Researcher: The target is signal recognition particle 19 kDa protein from the TACK group: MLGDRDRVIIYPCYFDSTKSEAKGRKVPKKLAFPSPKIDEIFQAAQELNLDPIIEDKPHPSWWWEETSRISIRKVASKRKLLLMLAQKILEKRRKRT

The starting nanobody, numbered sequentially along its chain, is: QVQLQESGGGLVQAGGSLRLSCAASRSLSLFRQLNWYRQPPGMQRELVATILRKGTTLYADSVKGRFTISRDRARNTVYLQMNSLKPEDTGVYYCNAVEINPATGETNYYWGQGTQVTVSS

Modeller: All structures and binding effects here are computed, with outcomes judged by a model's score for the interface rather than by measurement.

Researcher: What does Y59→F do? This CDR2 tyrosine only grazes the target's Q43 and Q46.

Modeller: It is predicted to be tolerated, and the starting design remains the baseline. F59 still brushes Q43, so the hydroxyl seems to contribute little.

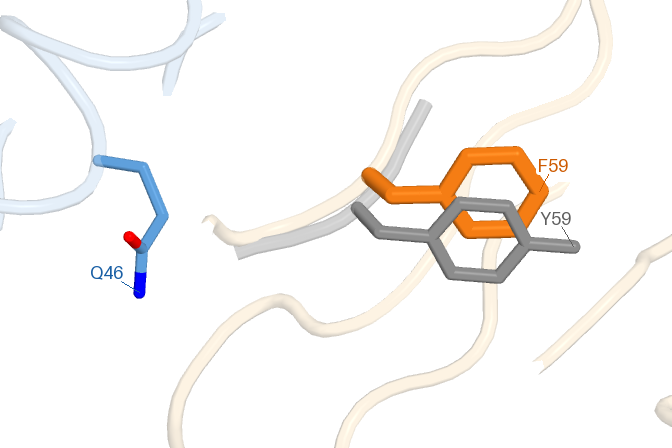
Y59→F near target Q46, with the old side chain gray, the new one orange and target residues blue. Only one of the repeated predictions is pictured each time, with dashes for its possible hydrogen bonds; some don't hold up in repeat predictions, and the text doesn't count them.

Researcher: And L58→D, also in CDR2? The leucine rests against the target's D39, F42 and I54.

Modeller: That variant is a poorer predicted binder, with no reliable pose. Aspartate probably gives up hydrophobic contact with F42 and I54 while bringing a negative charge close to D39.

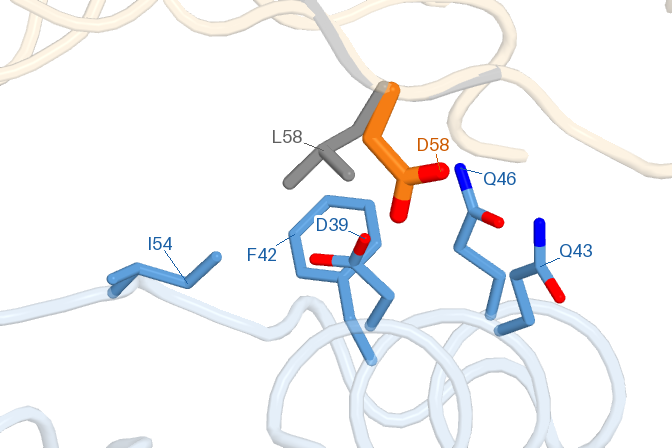
L58→D laid onto the baseline pose, near target D39, F42 and I54.

Researcher: In CDR1, Q33 hydrogen-bonds to the target backbone at P52 and I54. What about Q33→E?

Modeller: It is inferior by the score, and its placement is uncertain. Glutamate has nearly the same shape but lacks the amide's hydrogen-bond donor, which a backbone carbonyl would likely need.

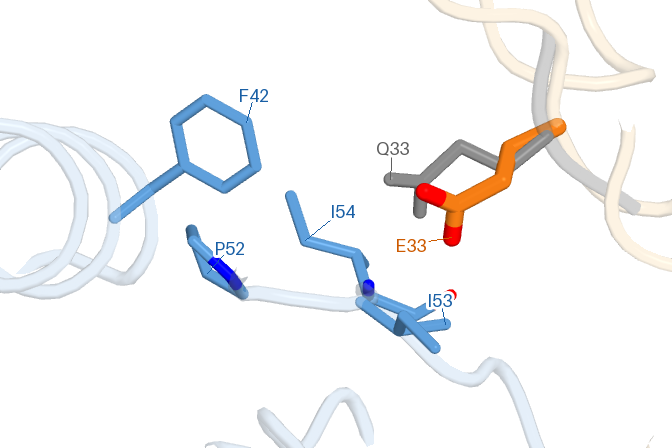
Q33→E laid onto the baseline pose, beside target P52, I53 and I54.

Researcher: The binder's K54, in CDR2, makes only faint contact with target E66. How does K54→N fare?

Modeller: The score is about level, so the lysine stays. N54 has no lasting contact with the target, suggesting that the opposite charges add little here.

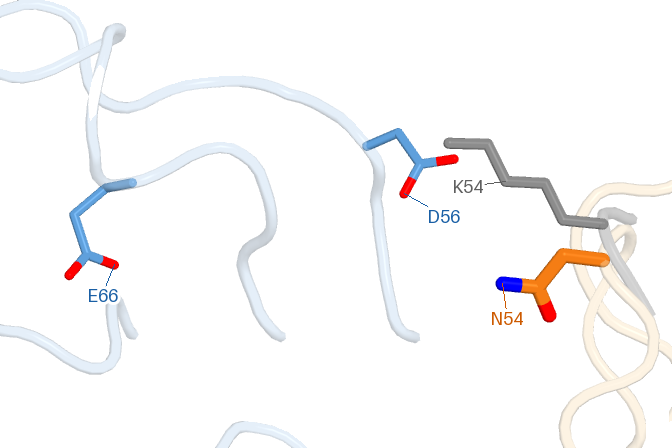
K54→N with target D56 and E66.

Researcher: In CDR3, Y109 lies against target I53. What happens with Y109→Q?

Modeller: It is predicted to be neutral and is not carried forward. Q109 still meets I53, and the binder's T107 now packs there too, perhaps making up for the missing ring.

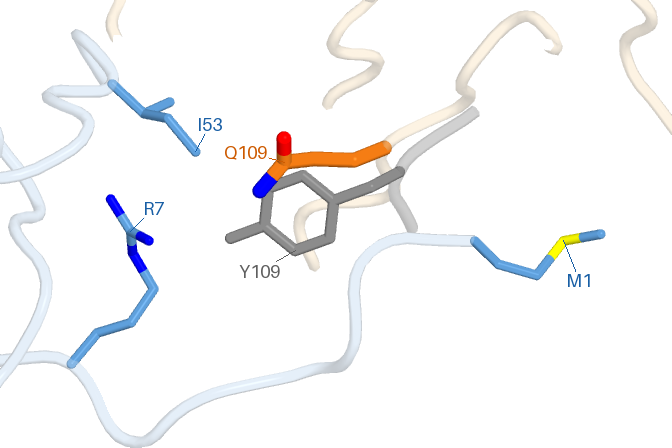
Y109→Q with target M1, R7 and I53.

Researcher: What about L52→Y, at a CDR2 leucine that contacts target I54?

Modeller: The mutation is predicted to be damaging, and no dependable pose emerges. The leucine may fill a space too tight for a rigid aromatic ring.

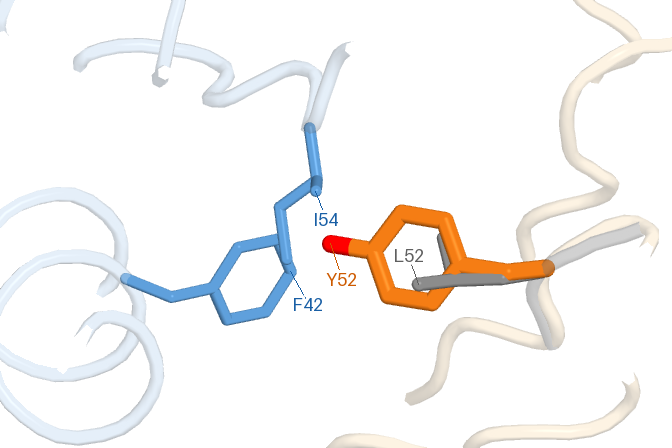
L52→Y laid onto the baseline pose, near target F42 and I54.

Researcher: Back at the binder's Y59, with its light touch on target Q43 and Q46, what does Y59→N do?

Modeller: By the score it is much like the baseline, which stays. N59 just reaches Q46. With both phenylalanine and asparagine tolerated, this side chain appears to matter little.

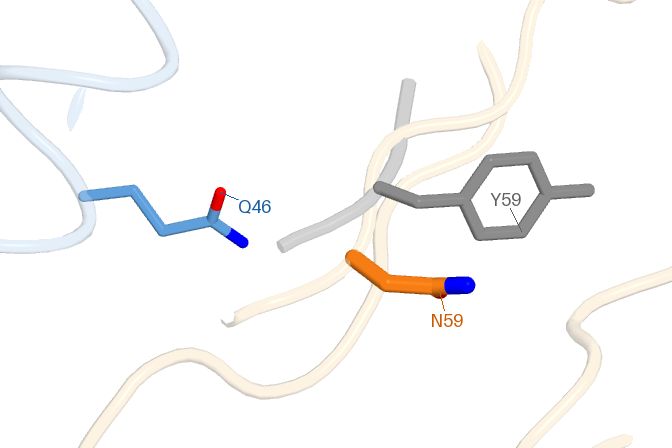
Y59→N near target Q46.

Researcher: And Y109→H, replacing the ring that sits on target I53?

Modeller: This is a poorer predicted binder, without a trustworthy pose. Histidine may cover I53 less well, but polar glutamine is tolerated here, so the contacts leave the difference unexplained.

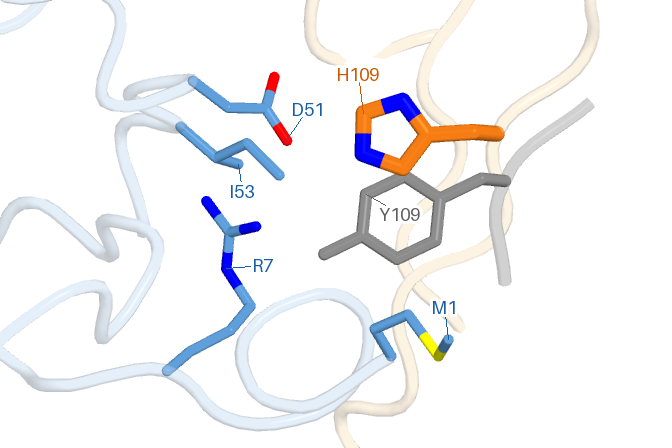
Y109→H with target M1, R7, D51 and I53.

Researcher: T107 in CDR3 only skims target I53. How does T107→D compare?

Modeller: It comes out inferior by the score, and the complex is poorly defined. A carboxylate next to the target's nonpolar I53 and acidic E55 is plausibly unfavorable, however little the threonine contributes.

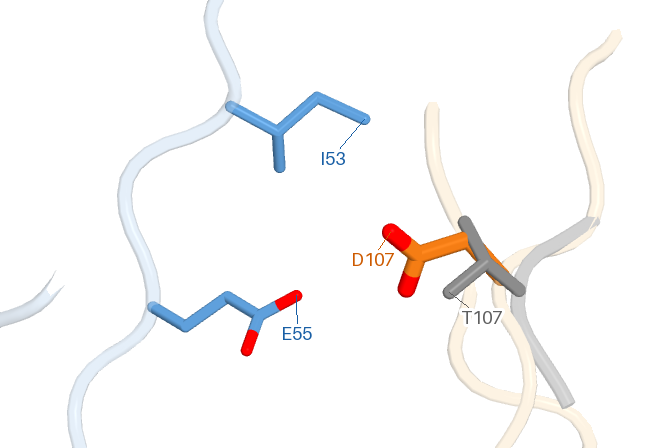
T107→D laid onto the baseline pose, near target I53 and E55.

Researcher: V98, also in CDR3, packs against target I53. What about V98→L?

Modeller: Leucine is predicted to be damaging and leaves the pose in doubt. Both residues are hydrophobic, so shape is the likely issue: the longer side chain may crowd I53 where compact valine fits.

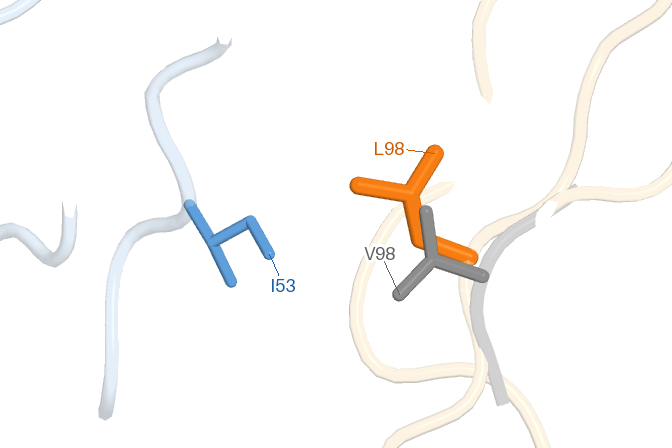
V98→L beside target I53.

Researcher: What does Y109→F do at the tyrosine lying on target I53?

Modeller: It gives a better predicted binder and becomes the baseline. F109 keeps the I53 contact, so the contacts alone don't explain the gain. Possibly a large, wholly nonpolar ring covers that isoleucine without the cost of partly burying a hydroxyl.

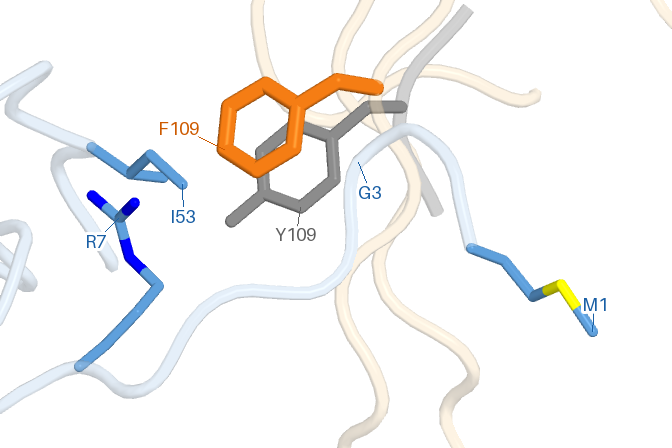
Y109→F with target M1, G3, R7 and I53.

Researcher: In this baseline, the binder's Q33 bonds to the target backbone at P52 and I54 and also leans on I53. How does Q33→F fare?

Modeller: It is far inferior by the score, with no convincing pose. Phenylalanine cannot form those hydrogen bonds and adds bulk. Together with the glutamate result, this suggests that the site needs the amide.

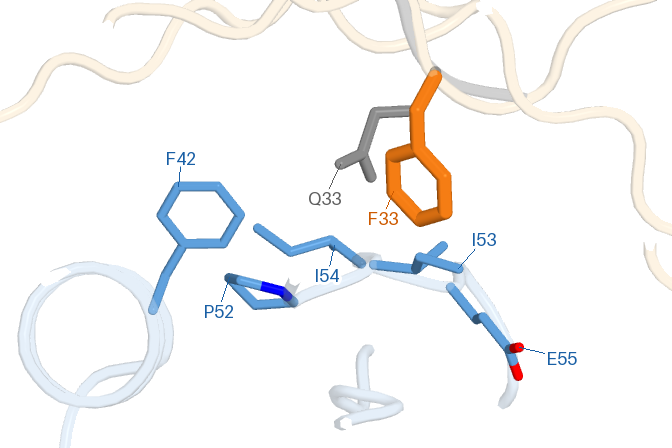
Q33→F laid onto the baseline pose, near target F42, P52, I53 and I54.

Researcher: The binder's L58 now contacts target D39 and F42. What happens with L58→Y?

Modeller: The variant is a much better predicted binder, and the baseline becomes L58→Y/Y109→F. Y58 packs against the target's D39, F42 and I54 and hydrogen-bonds to D39, although a salt bridge from binder R45 to target D51 disappears. Tyrosine seems to suit both parts of this patch, offering a ring to the hydrophobic residues and a hydroxyl to the acid. Aspartate offers neither.

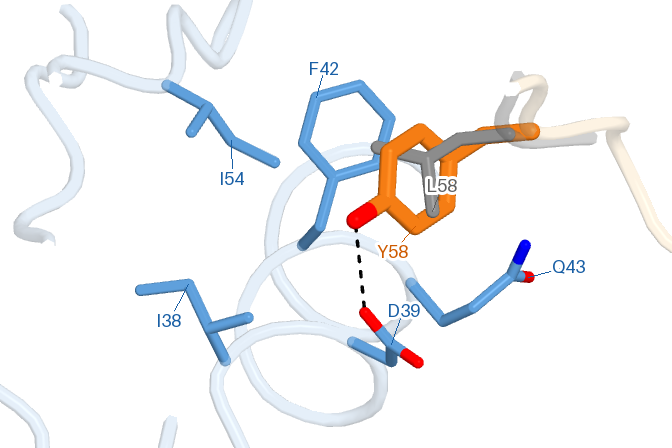
L58→Y among target I38, D39, F42, Q43 and I54.

Researcher: T50 in CDR2 sits against target F42. And T50→E?

Modeller: That is predicted to be severely damaging, and the binder has no reliable placement. It probably forces a longer, charged side chain against an aromatic surface that cannot compensate for the water it displaces.

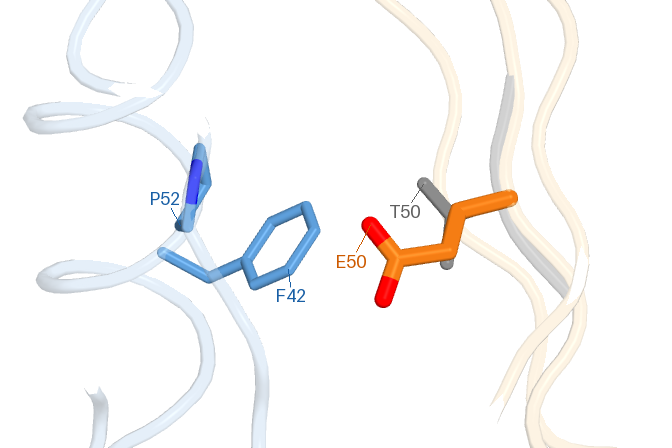
T50→E laid onto the baseline pose, near target F42 and P52.

Researcher: The binder's R53, in CDR2, has no persistent contact with the target. What does R53→K do?

Modeller: The score hardly moves, and arginine stays. K53 has no stable partner either. Elsewhere, binder R32 gains a hydrogen bond to the backbone of target I54, while binder Y59 loses its backbone hydrogen bond to target Q43.

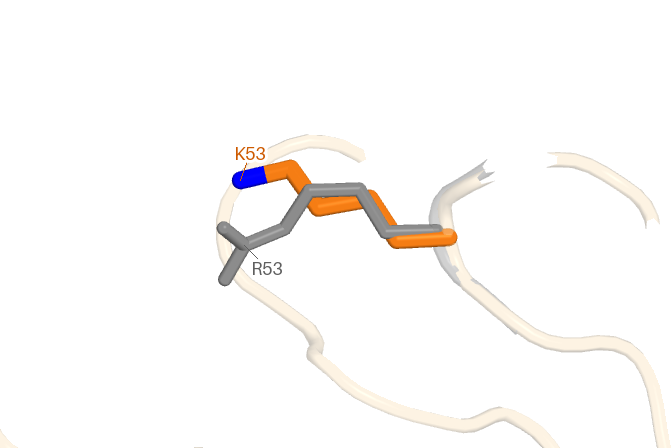
R53→K, with no target residue close enough to be drawn.

Researcher: R32 in CDR1 packs against target E55 and forms a salt bridge with D56. What about R32→S?

Modeller: It is superior by the score and joins the baseline, now R32→S/L58→Y/Y109→F. S32 makes no steady contact with the target, while framework Y37 gains packing against target L2. An exposed salt bridge can be worth little, and removing the long arginine may let the binder settle differently, but the contacts don't establish the cause.

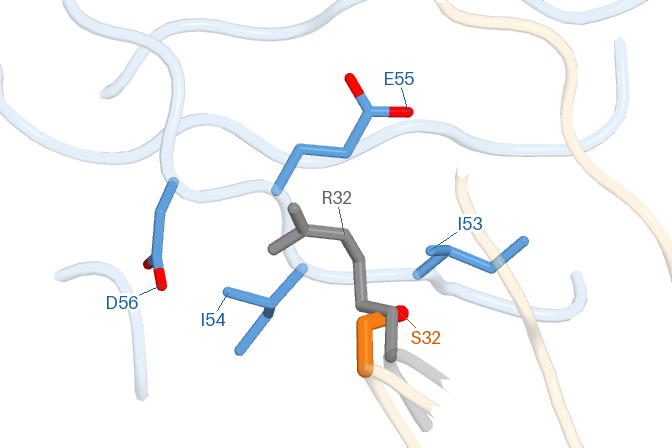
R32→S near target I53, I54, E55 and D56.

Researcher: How does R53→K fare on this baseline, where the binder's arginine still has no regular target partner?

Modeller: Again it is predicted to be neutral and is not kept. K53 stays out of steady contact, and binder Y37 loses its packing on target L2. Either basic residue appears acceptable at this position.

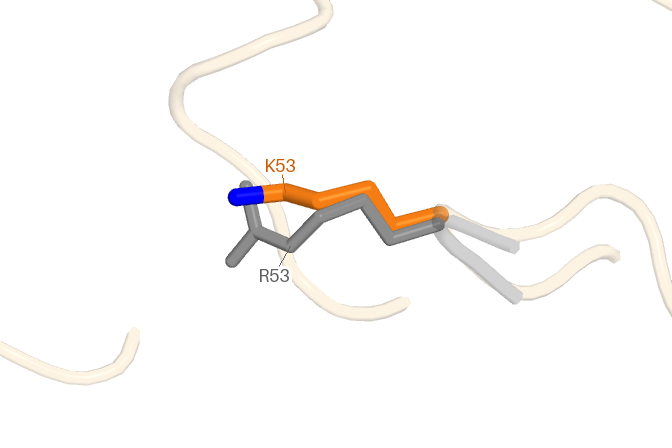
R53→K on the updated baseline, with no target residue near enough to show.

Researcher: And T107→I? The CDR3 threonine lightly brushes target I53 and E55.

Modeller: Isoleucine is predicted to be tolerated, leaving the baseline unchanged. I107 packs on I53, yet the added contact brings no clear gain. This edge position seems to accept uncharged side chains more readily than aspartate.

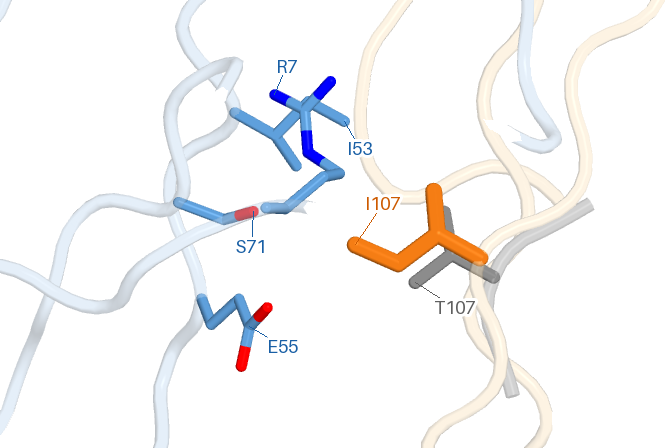
T107→I with target R7, I53, E55 and S71.

Researcher: Which design is best overall?

Modeller: R32→S/L58→Y/Y109→F is a far better predicted binder than the start, and its modelled interface is confident. Its sequence is: QVQLQESGGGLVQAGGSLRLSCAASRSLSLFSQLNWYRQPPGMQRELVATILRKGTTYYADSVKGRFTISRDRARNTVYLQMNSLKPEDTGVYYCNAVEINPATGETNFYWGQGTQVTVSS

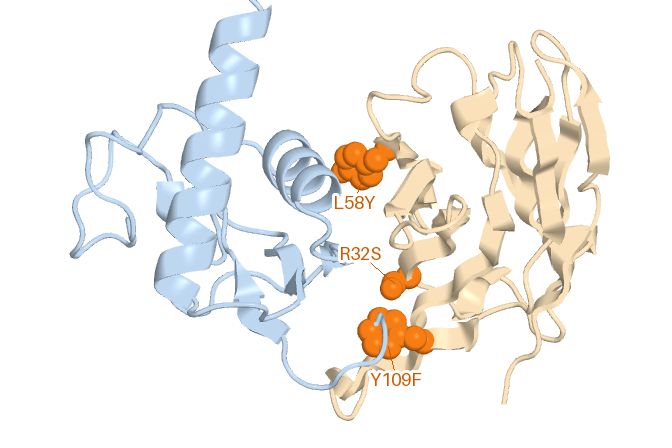
The final complex, with the target pale blue, the binder pale orange and the side chains that differ from the start as orange spheres.

Researcher: What does this target want from a binder?

Modeller: The predictions favor close-fitting, uncharged side chains over the target's F42, I53 and I54. Around F42 and I54, that means a small residue such as threonine at binder position 50, leucine at 52, and tyrosine at 58, which also hydrogen-bonds to target D39. Target I53 is best served by compact valine at 98 and phenylalanine at 109. Glutamine at 33 supplies the hydrogen bonds to the target backbone, and serine is preferred to arginine at 32.

The framework also contributes in the model, though no variant tests it. Binder L47 packs on target F42, Q46 and P52, binder Y37 and Q44 hydrogen-bond to target D51 and N49 respectively, and binder D61 pairs with target K92.

Binder positions 53, 54 and 59 tolerate the mutations tried. The predictions argue against acidic residues at 33, 50, 58 and 107, the bulkier replacements at 33, 52 and 98, and histidine at 109.